The target is a Rieske 2Fe-2S family protein from Pseudomonadota.

Target sequence: MAFEDVCKQSLLGEGELVPLTVGKKEIVILWPDGGEPKAYDARCPHEGVSLGRGDFNGRILYCIAHGWVFDGRSGRCLQPTGWCMQEYPMRIENGMVQVDVSGA

Starting antibody Fv: VH: QVQLVQSGAEVKKPGASVKVSCKASGYTDSKYYIHWVRQAPGQGLEWMGETLLLSDITTYNEKFKGKATMTRDTSTSTAYMELSSLRSEDTAVYYCTIRRLNHHRLKYWGQGTLVTVSS VL: DIVMTQTPLSLSVTPGQPASISCRSSQSLVDPDGINRLEWYLQKPGQSPKLLIYKASNRASGVPDRFSGSGSGTDFTLKISRVEAEDVGVYYCFQSFGESRTFGQGTKLEIK

Backbone model:
Amino acid sequence: MAFEDVCKQSLLGEGELVPLTVGKKEIVILWPDGGEPKAYDARCPHEGVSLGRGDFNGRILYCIAHGWVFDGRSGRCLQPTGWCMQEYPMRIENGMVQVDVSGA
Amino acid sequence: QVQLVQSGAEVKKPGASVKVSCKASGYTDSKYYIHWVRQAPGQGLEWMGETLLLSDITTYNEKFKGKATMTRDTSTSTAYMELSSLRSEDTAVYYCTIRRLNHHRLKYWGQGTLVTVSS
Amino acid sequence: DIVMTQTPLSLSVTPGQPASISCRSSQSLVDPDGINRLEWYLQKPGQSPKLLIYKASNRASGVPDRFSGSGSGTDFTLKISRVEAEDVGVYYCFQSFGESRTFGQGTKLEIK
């Protein structure tokens, strides 16, 4: 358990991917259309390329390295199947977004 | 509205380094990338890399890894590009341009910074 | 890297006449959302580049309607229906699909 402040809540926008750093770890916060914002490890399960460089349209996240496609609501890889982005616990306290990257 | 203002022209000797700045104004947050583009005399445009102003996320064109170092200062809305071990082939105009996070176009451009490397 | 090939590299046009510039990519630029990640830029003499077209066919704000973009996948075209003196400069296509972005070689447009 080690929640750390990462940004003000007001930085996040629905339909957006926001790449951030917590300590030395890169994360992405995805806020899918009609859903809730969630924090994920920025390393693509394929070769660890940063998902922060990817494209998110509010529904799918596209990794630019090898074209892996992730569902923005579930974090599951749609192409290829069988993989997930690594989610981190996230909460909002007093207008601050906090993320716990201490564990998987 | 959105403006990018670059640092002035530089004349350097081979082996020196140079740091070019690009200050953005007109946005109220840091949710944007600054891209760097090179144009050697009489040549076309060449993409060098990008850095996110919000956090320390940078992507380099492989050709310029080890030559260019891209950094930023979020509090001043300023991106920097340092070129090391300058050679005459590094003589060029260096542009910064801006891309909004989750957008896919280079809408606003700086005025360019001429870096001249001569002995 | 995705190679972007423009043709022609130089174009001389009588004012009022149409112009057409081709751009071909070494691989498809269609993203998983069906969007062509292809842009066109104009660099007028002595100026910074300016965006003309994004997503292959969308005109940027303030760009005259005599400019149009078309194409999909690997083959793209920029057309100017009636060339004017202010259209002089170098036109670049640009792909934003790959990990490294790349420009075409440029097409210099001149007035006859």

All structures and outcomes described here are computed predictions, not measurements.

H:Leu101→Ile + L:Asp33→Glu changes one residue in each antibody chain (H: is heavy, L: is light, target residues have no prefix, and each chain is numbered sequentially). The leucine rests on Val18 and Pro19, while the aspartate hydrogen-bonds to Asn57 and forms a salt bridge with Arg59. This variant's predicted binding parallels that of the running best, so the starting design stays. The new residues keep Val18 and the Asn57 bond but lose Pro19 and Arg59, suggesting that those two contacts are dispensable here.

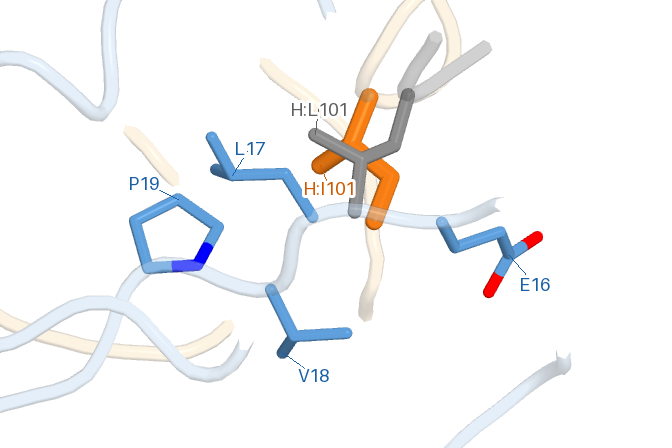
H:Leu101→Ile beside Val18 and Pro19, with the old side chain gray, the new one orange and target residues blue. Throughout, dashed lines are the polar contacts of just the one model drawn; the text counts only contacts that most of the models share.

H:Thr59→Pro replaces a CDR-H2 residue that touches and hydrogen-bonds to Arg53. Here the call is that predicted binding is flat. Proline keeps the contact without the hydrogen bond, which therefore seems to contribute little.

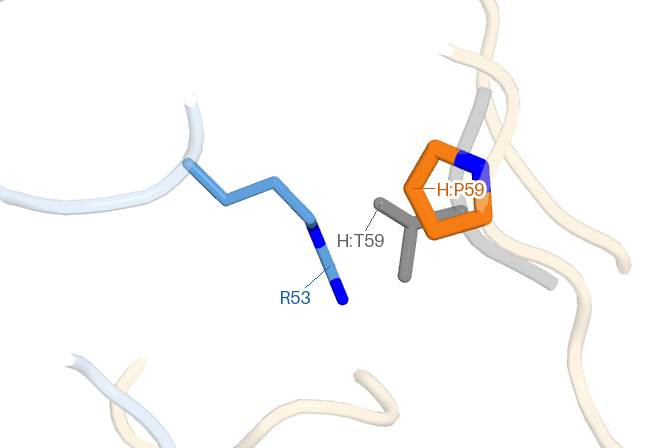
H:Thr59→Pro beside the target's Arg53.

H:Tyr33→Phe + H:Thr59→Ile removes two hydroxyls, from residues bonded respectively to the Gly52 backbone and to Arg53. If these replacements were made, binding would probably be compromised. Phenylalanine only grazes Gly52, and isoleucine lies against Arg53 without bonding. Since proline is tolerated at H:59, the lost tyrosine bond is the likelier cause, though it is not tested alone.

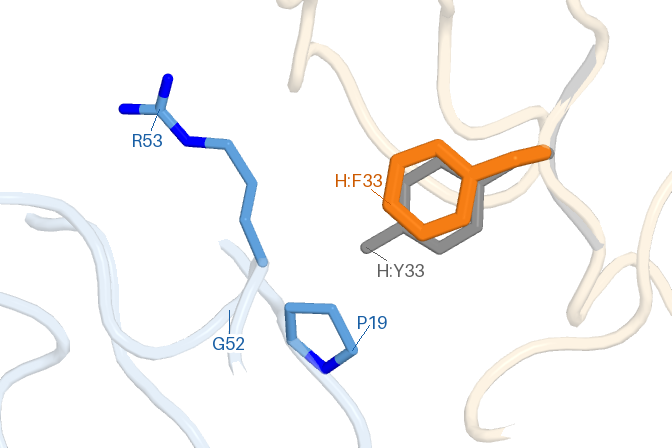
H:Tyr33→Phe with Pro19, Gly52 and Arg53.

In H:Leu54→Arg + L:Phe97→Tyr, the original leucine sits against Leu11 and Leu20, and the phenylalanine against Tyr62. The variant likely ranks far below the running best as a binder. No reliable bound arrangement emerges. Placing a charge among leucines could be costly, but this pair does not separate the two effects.

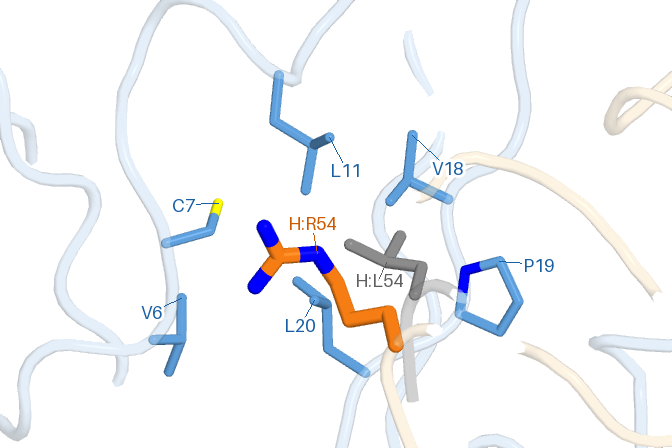
H:Leu54→Arg near Leu11, Val18, Pro19 and Leu20.

H:Leu52→Met alters a CDR-H2 contact with Pro19. In summary, the prediction is a neutral change. Methionine still covers Pro19, so either hydrophobic side chain appears adequate. Elsewhere, L:Arg37 gains a hydrogen bond to Tyr62, H:Asn102 loses its bond to the Leu17 backbone, and H:Asp56 comes close to the similarly charged Glu26.

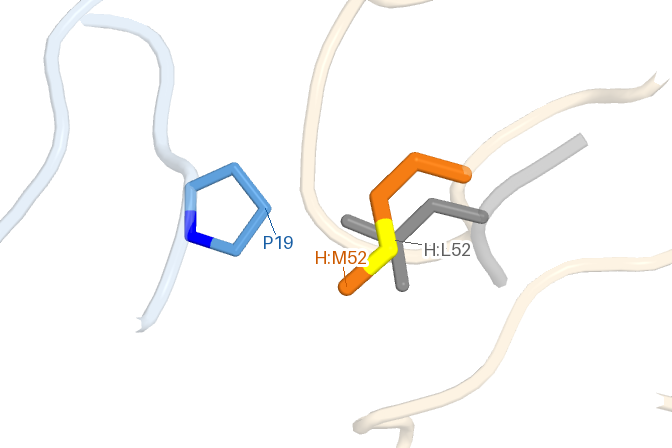
H:Leu52→Met beside the target's Pro19.

H:Lys31→Glu reverses the charge of a CDR-H1 residue that lies along Leu11, bonds to its backbone and forms a salt bridge with Glu16. The variant's modelled binding underperforms the running best by a wide margin. Its position on the target is uncertain, but a plausible explanation is that glutamate repels Glu16 and cannot donate the lysine's hydrogen bond.

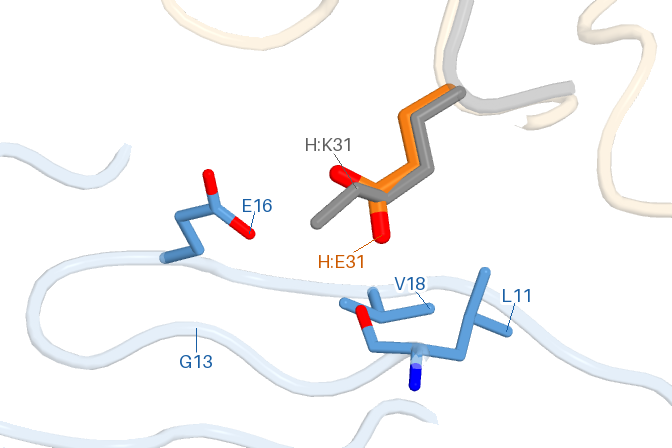
H:Lys31→Glu, laid onto the earlier design's pose, near Leu11 and Glu16.

H:Thr28→Asp + L:Phe97→Tyr pairs a position that has no lasting target contact with the CDR-L3 ring that meets Tyr62. The computed call is that binding is flat. The aspartate stays out of the interface, while the tyrosine keeps Tyr62 and adds a hydrogen bond to it, with no evident benefit. That tolerance points toward H:Arg54 as the source of the earlier large loss.

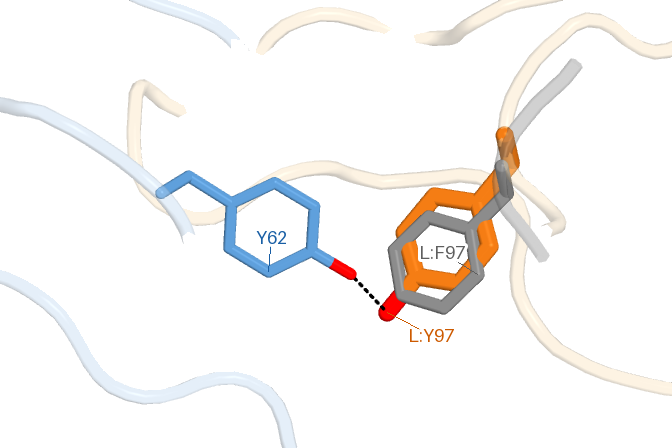
L:Phe97→Tyr beside the target's Tyr62.

L:Asp33→Tyr + L:Phe97→Tyr replaces the CDR-L1 partner of Asn57 and Arg59, together with the same ring on Tyr62. With this pair, the binder likely ranks alongside the running best. L:Tyr33 spreads over Asp55, Asn57, Ile60 and Tyr62 and hydrogen-bonds to the nearby target backbone, while L:Tyr97 now only brushes Ile64. Gains at one position may offset losses at the other, but the contacts do not settle this.

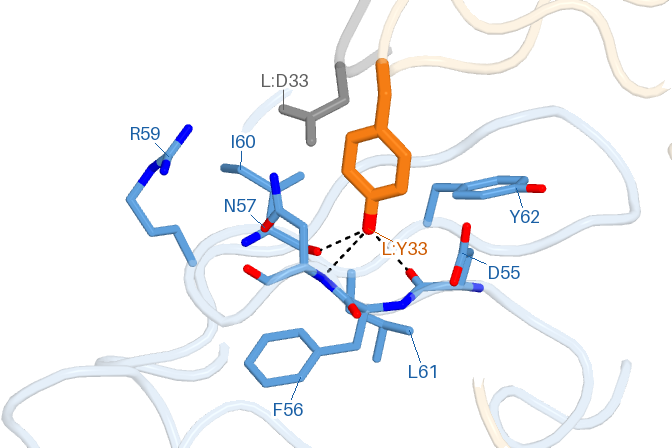
L:Asp33→Tyr among Asp55, Phe56, Asn57, Ile60 and Tyr62.

H:Tyr33→Trp + L:Pro32→Ile enlarges both the residue bonded to the Gly52 backbone and the one resting on Tyr62 and Val69. The expected result is a neutral change. Tryptophan leans on Arg53, and isoleucine keeps both of the proline's partners. Contact between the large ring and arginine may compensate for the missing hydrogen bond, something phenylalanine at H:33 does not supply.

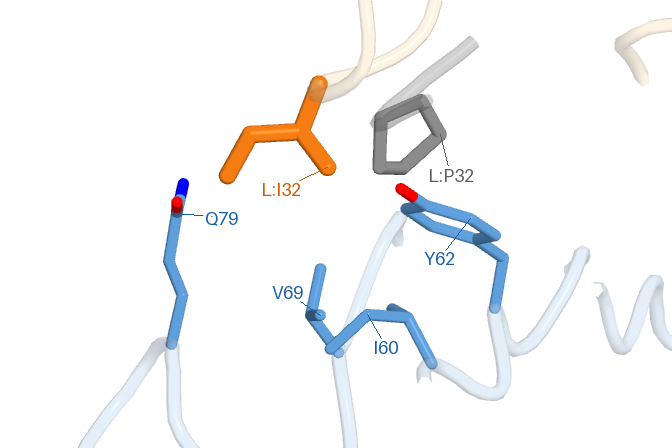
L:Pro32→Ile with Ile60, Tyr62, Val69 and Gln79.

H:Lys31→Leu + L:Glu99→Ile makes two charged residues hydrophobic. The lysine engages Leu11 and Glu16, and the glutamate pairs with Arg53 and touches Ile64. This variant is predicted to underperform the running best severely. The complex is too uncertain to show new contacts. Neither replacement can form a salt bridge, which probably matters, although their shares of the loss are unknown.

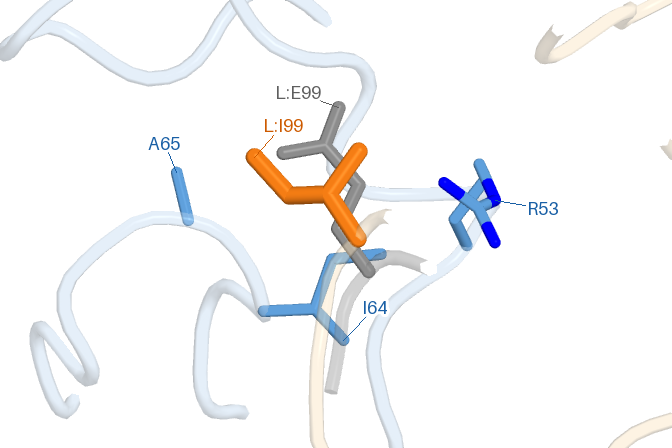
L:Glu99→Ile near Arg53, Ile64 and Ala65.

H:Leu101→Phe + L:Pro32→Gln changes the CDR-H3 contact with Val18 and Pro19 and the CDR-L1 contact with Tyr62 and Val69. Here the call is that predicted binding is sharply down. The binder cannot be placed with confidence. The ring may be too bulky, or glutamine too polar for its patch, and either could account for the result.

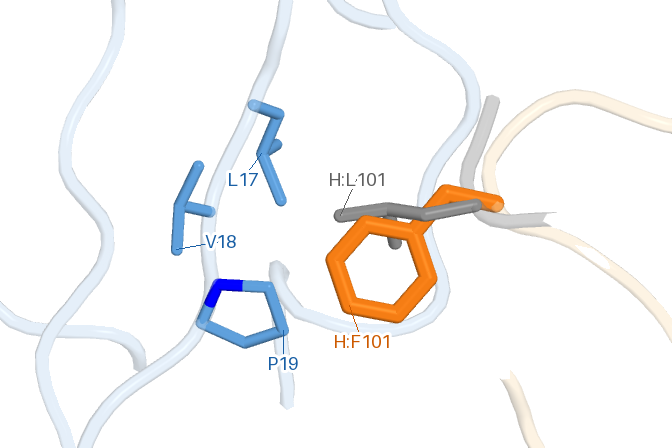
H:Leu101→Phe beside Leu17, Val18 and Pro19.

L:Asp33→Phe, on its own, replaces the aspartate that bonds to Asn57 and pairs with Arg59. If it were made, binding would probably be improved, and it is carried forward into the running best. The ring lies across Asp55, Phe56, Asn57, Ile60 and Tyr62, and this broad coverage seems worth more than the polar links it displaces. Tyrosine covers similar ground without a gain, perhaps because burying its hydroxyl has a cost or because L:Phe97 changes with it.

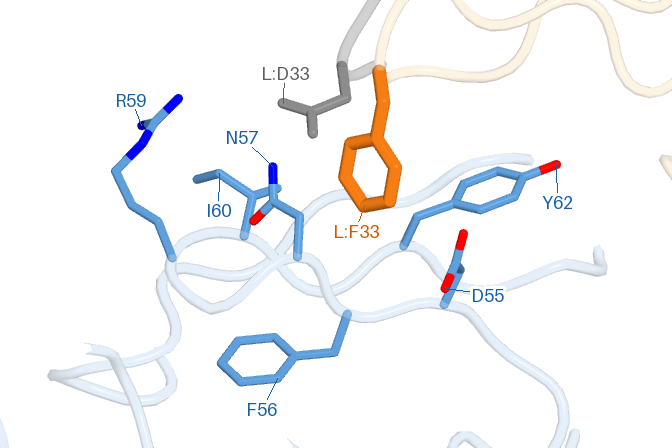
L:Asp33→Phe among Asp55, Phe56, Asn57, Arg59, Ile60 and Tyr62.

H:Leu101→Val + L:Pro32→Leu shortens the side chain on Val18 and Pro19 and enlarges the one on Tyr62 and Val69. With both, the binder likely ranks far below the running best. Valine touches Leu17 and Pro19, while leucine adds Gly67 to the proline's partners. Some contacts appear elsewhere, but H:Ser55 and H:Asn102 lose their bonds to the Pro19 and Leu17 backbones, and L:Phe33 leaves Phe56. The loops may seat less well, though the local contacts hardly explain so large a drop.

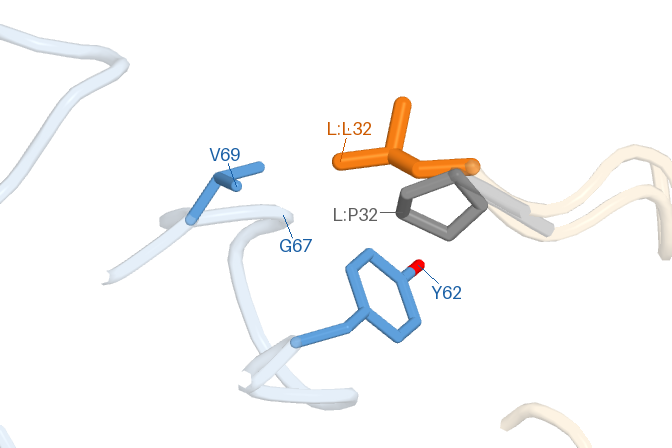
L:Pro32→Leu with Tyr62, Gly67 and Val69.

H:Asp56→Pro + L:Asp31→Ser removes two acids. The first only skims Thr21, and the second touches Tyr62 while sitting near the negatively charged Asp55. In summary, this is a predicted improvement, and both replacements join the running best. Proline still skims Thr21, and serine lightly touches Asp55. H:Ser55 moves its hydrogen bonding from Pro19 to Thr21, H:Glu50 gains a salt bridge with Arg53, and H:Tyr33 releases Gly52, so that bond is apparently not essential. Relief of charge repulsion and a stiffer CDR-H2 are both plausible contributors.

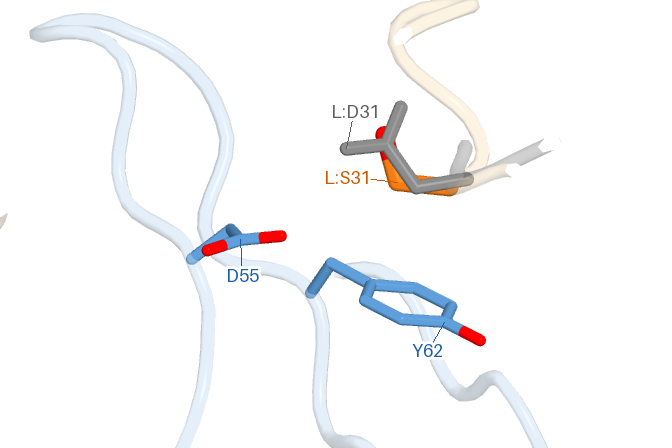
L:Asp31→Ser beside Asp55 and Tyr62.

H:Glu50→Phe + H:Leu54→Phe puts rings in place of that Arg53 partner and the leucine on Leu11 and Leu20. The variant's computed binding greatly underperforms the running best. Neither ring holds a stable target contact, H:Ser55 loses its bonds to Thr21, and L:Glu99 leaves Ile64. The missing salt bridge and a disturbed CDR-H2 may both contribute.

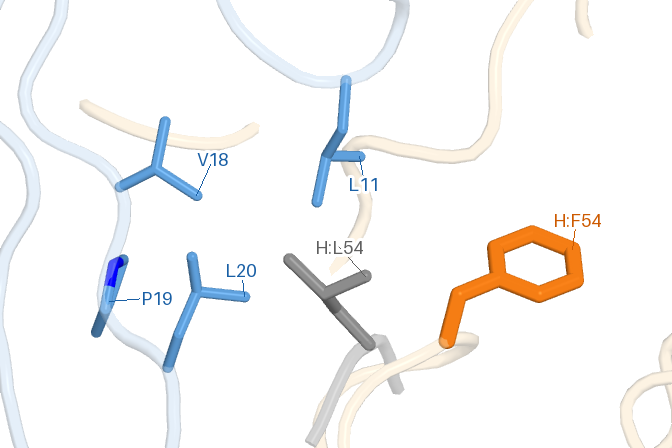
H:Leu54→Phe near Leu11, Val18, Pro19 and Leu20.

H:Arg99→Glu + L:Ile35→Pro changes residues in CDR-H3 and CDR-L1 that make no sustained contact with the target. The call is that predicted binding is up, and both are carried forward. The glutamate forms a salt bridge with Arg53, and the proline just reaches Asp55. L:Ser31 settles on Tyr62, while L:Phe33 gives up Asp55 and Asn57. Better charge matching around Arg53 is an attractive explanation, but proline may also help by shaping its loop.

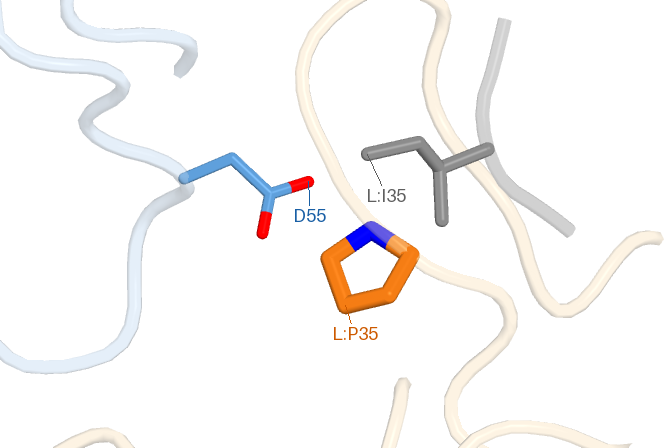
L:Ile35→Pro beside the target's Asp55.

H:Glu50→Phe + H:Leu54→Phe returns on the updated running best, where the glutamate pairs with Arg53 and the leucine touches Leu20. If the pair were made here, binding would probably be compromised. H:Phe54 now covers Leu11, Val18, Pro19 and Leu20, and H:Arg100 pairs with Glu16. However, H:Phe50 scarcely reaches Arg53, and the bonds from H:Ser55 and H:Asn102 to the target backbone disappear. The added contacts apparently do not repay these polar losses, and the running best stands.

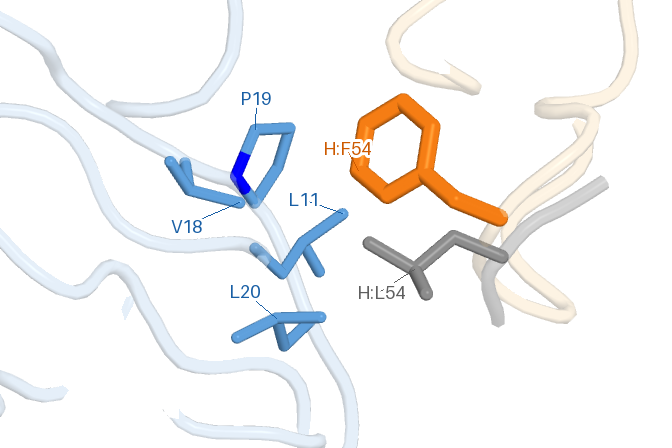
H:Leu54→Phe with Leu11, Val18, Pro19 and Leu20.

The best design overall carries H:Asp56→Pro + H:Arg99→Glu + L:Asp31→Ser + L:Asp33→Phe + L:Ile35→Pro. It is predicted to bind far better than the start, and its interface is modelled with confidence.

Final sequence: VH: QVQLVQSGAEVKKPGASVKVSCKASGYTDSKYYIHWVRQAPGQGLEWMGETLLLSPITTYNEKFKGKATMTRDTSTSTAYMELSSLRSEDTAVYYCTIERLNHHRLKYWGQGTLVTVSS VL: DIVMTQTPLSLSVTPGQPASISCRSSQSLVSPFGPNRLEWYLQKPGQSPKLLIYKASNRASGVPDRFSGSGSGTDFTLKISRVEAEDVGVYYCFQSFGESRTFGQGTKLEIK

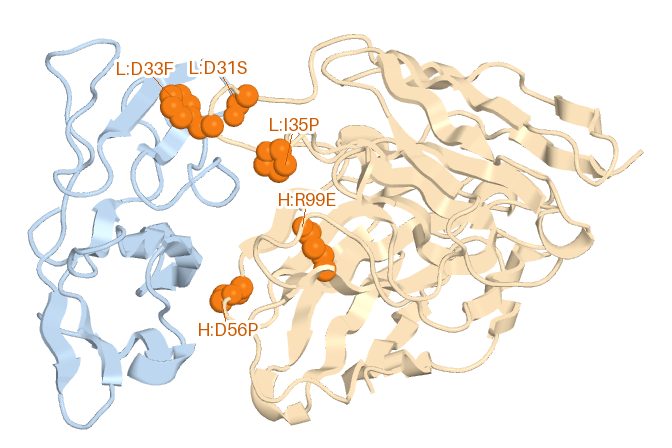
The whole final complex, with the target pale blue, the binder pale orange and side chains that differ from the start as orange spheres.

The predictions favor a binder that matches this target's charges. Glu16 is met by H:Lys31, whose reversal alone is very costly. Arg53 takes the acids H:Glu50 and H:Glu99, with H:Tyr33 alongside, although L:Arg101 remains a nearby like charge. Asp55 pairs with L:Arg37 and accepts a hydrogen bond from the small, neutral L:Ser31.

Along the strand from Leu17 to Thr21, the favored side chains are mostly medium-sized and aliphatic: H:Leu52, H:Leu54, H:Ile57 and H:Leu101. H:Pro56 rests on Thr21, while H:Ser55 and H:Asn102 bond to the backbone. The other hydrophobic patch suits rings, with L:Phe33 on Ile60 and Val69, L:Pro32 on Tyr62 and L:Phe97 on Ile64. Phenylalanine at L:33 is the only replacement to show a predicted gain by itself.

The predictions argue against losing H:Lys31 and, less directly because the evidence comes from pairs, against removing acids around Arg53, keeping an acid beside Asp55, adding charge or bulk at H:54, or changing H:Leu101 and L:Pro32 together. They favor extra hydrophobic contact where it leaves the main charge pairs and the bonds to the target's strand intact.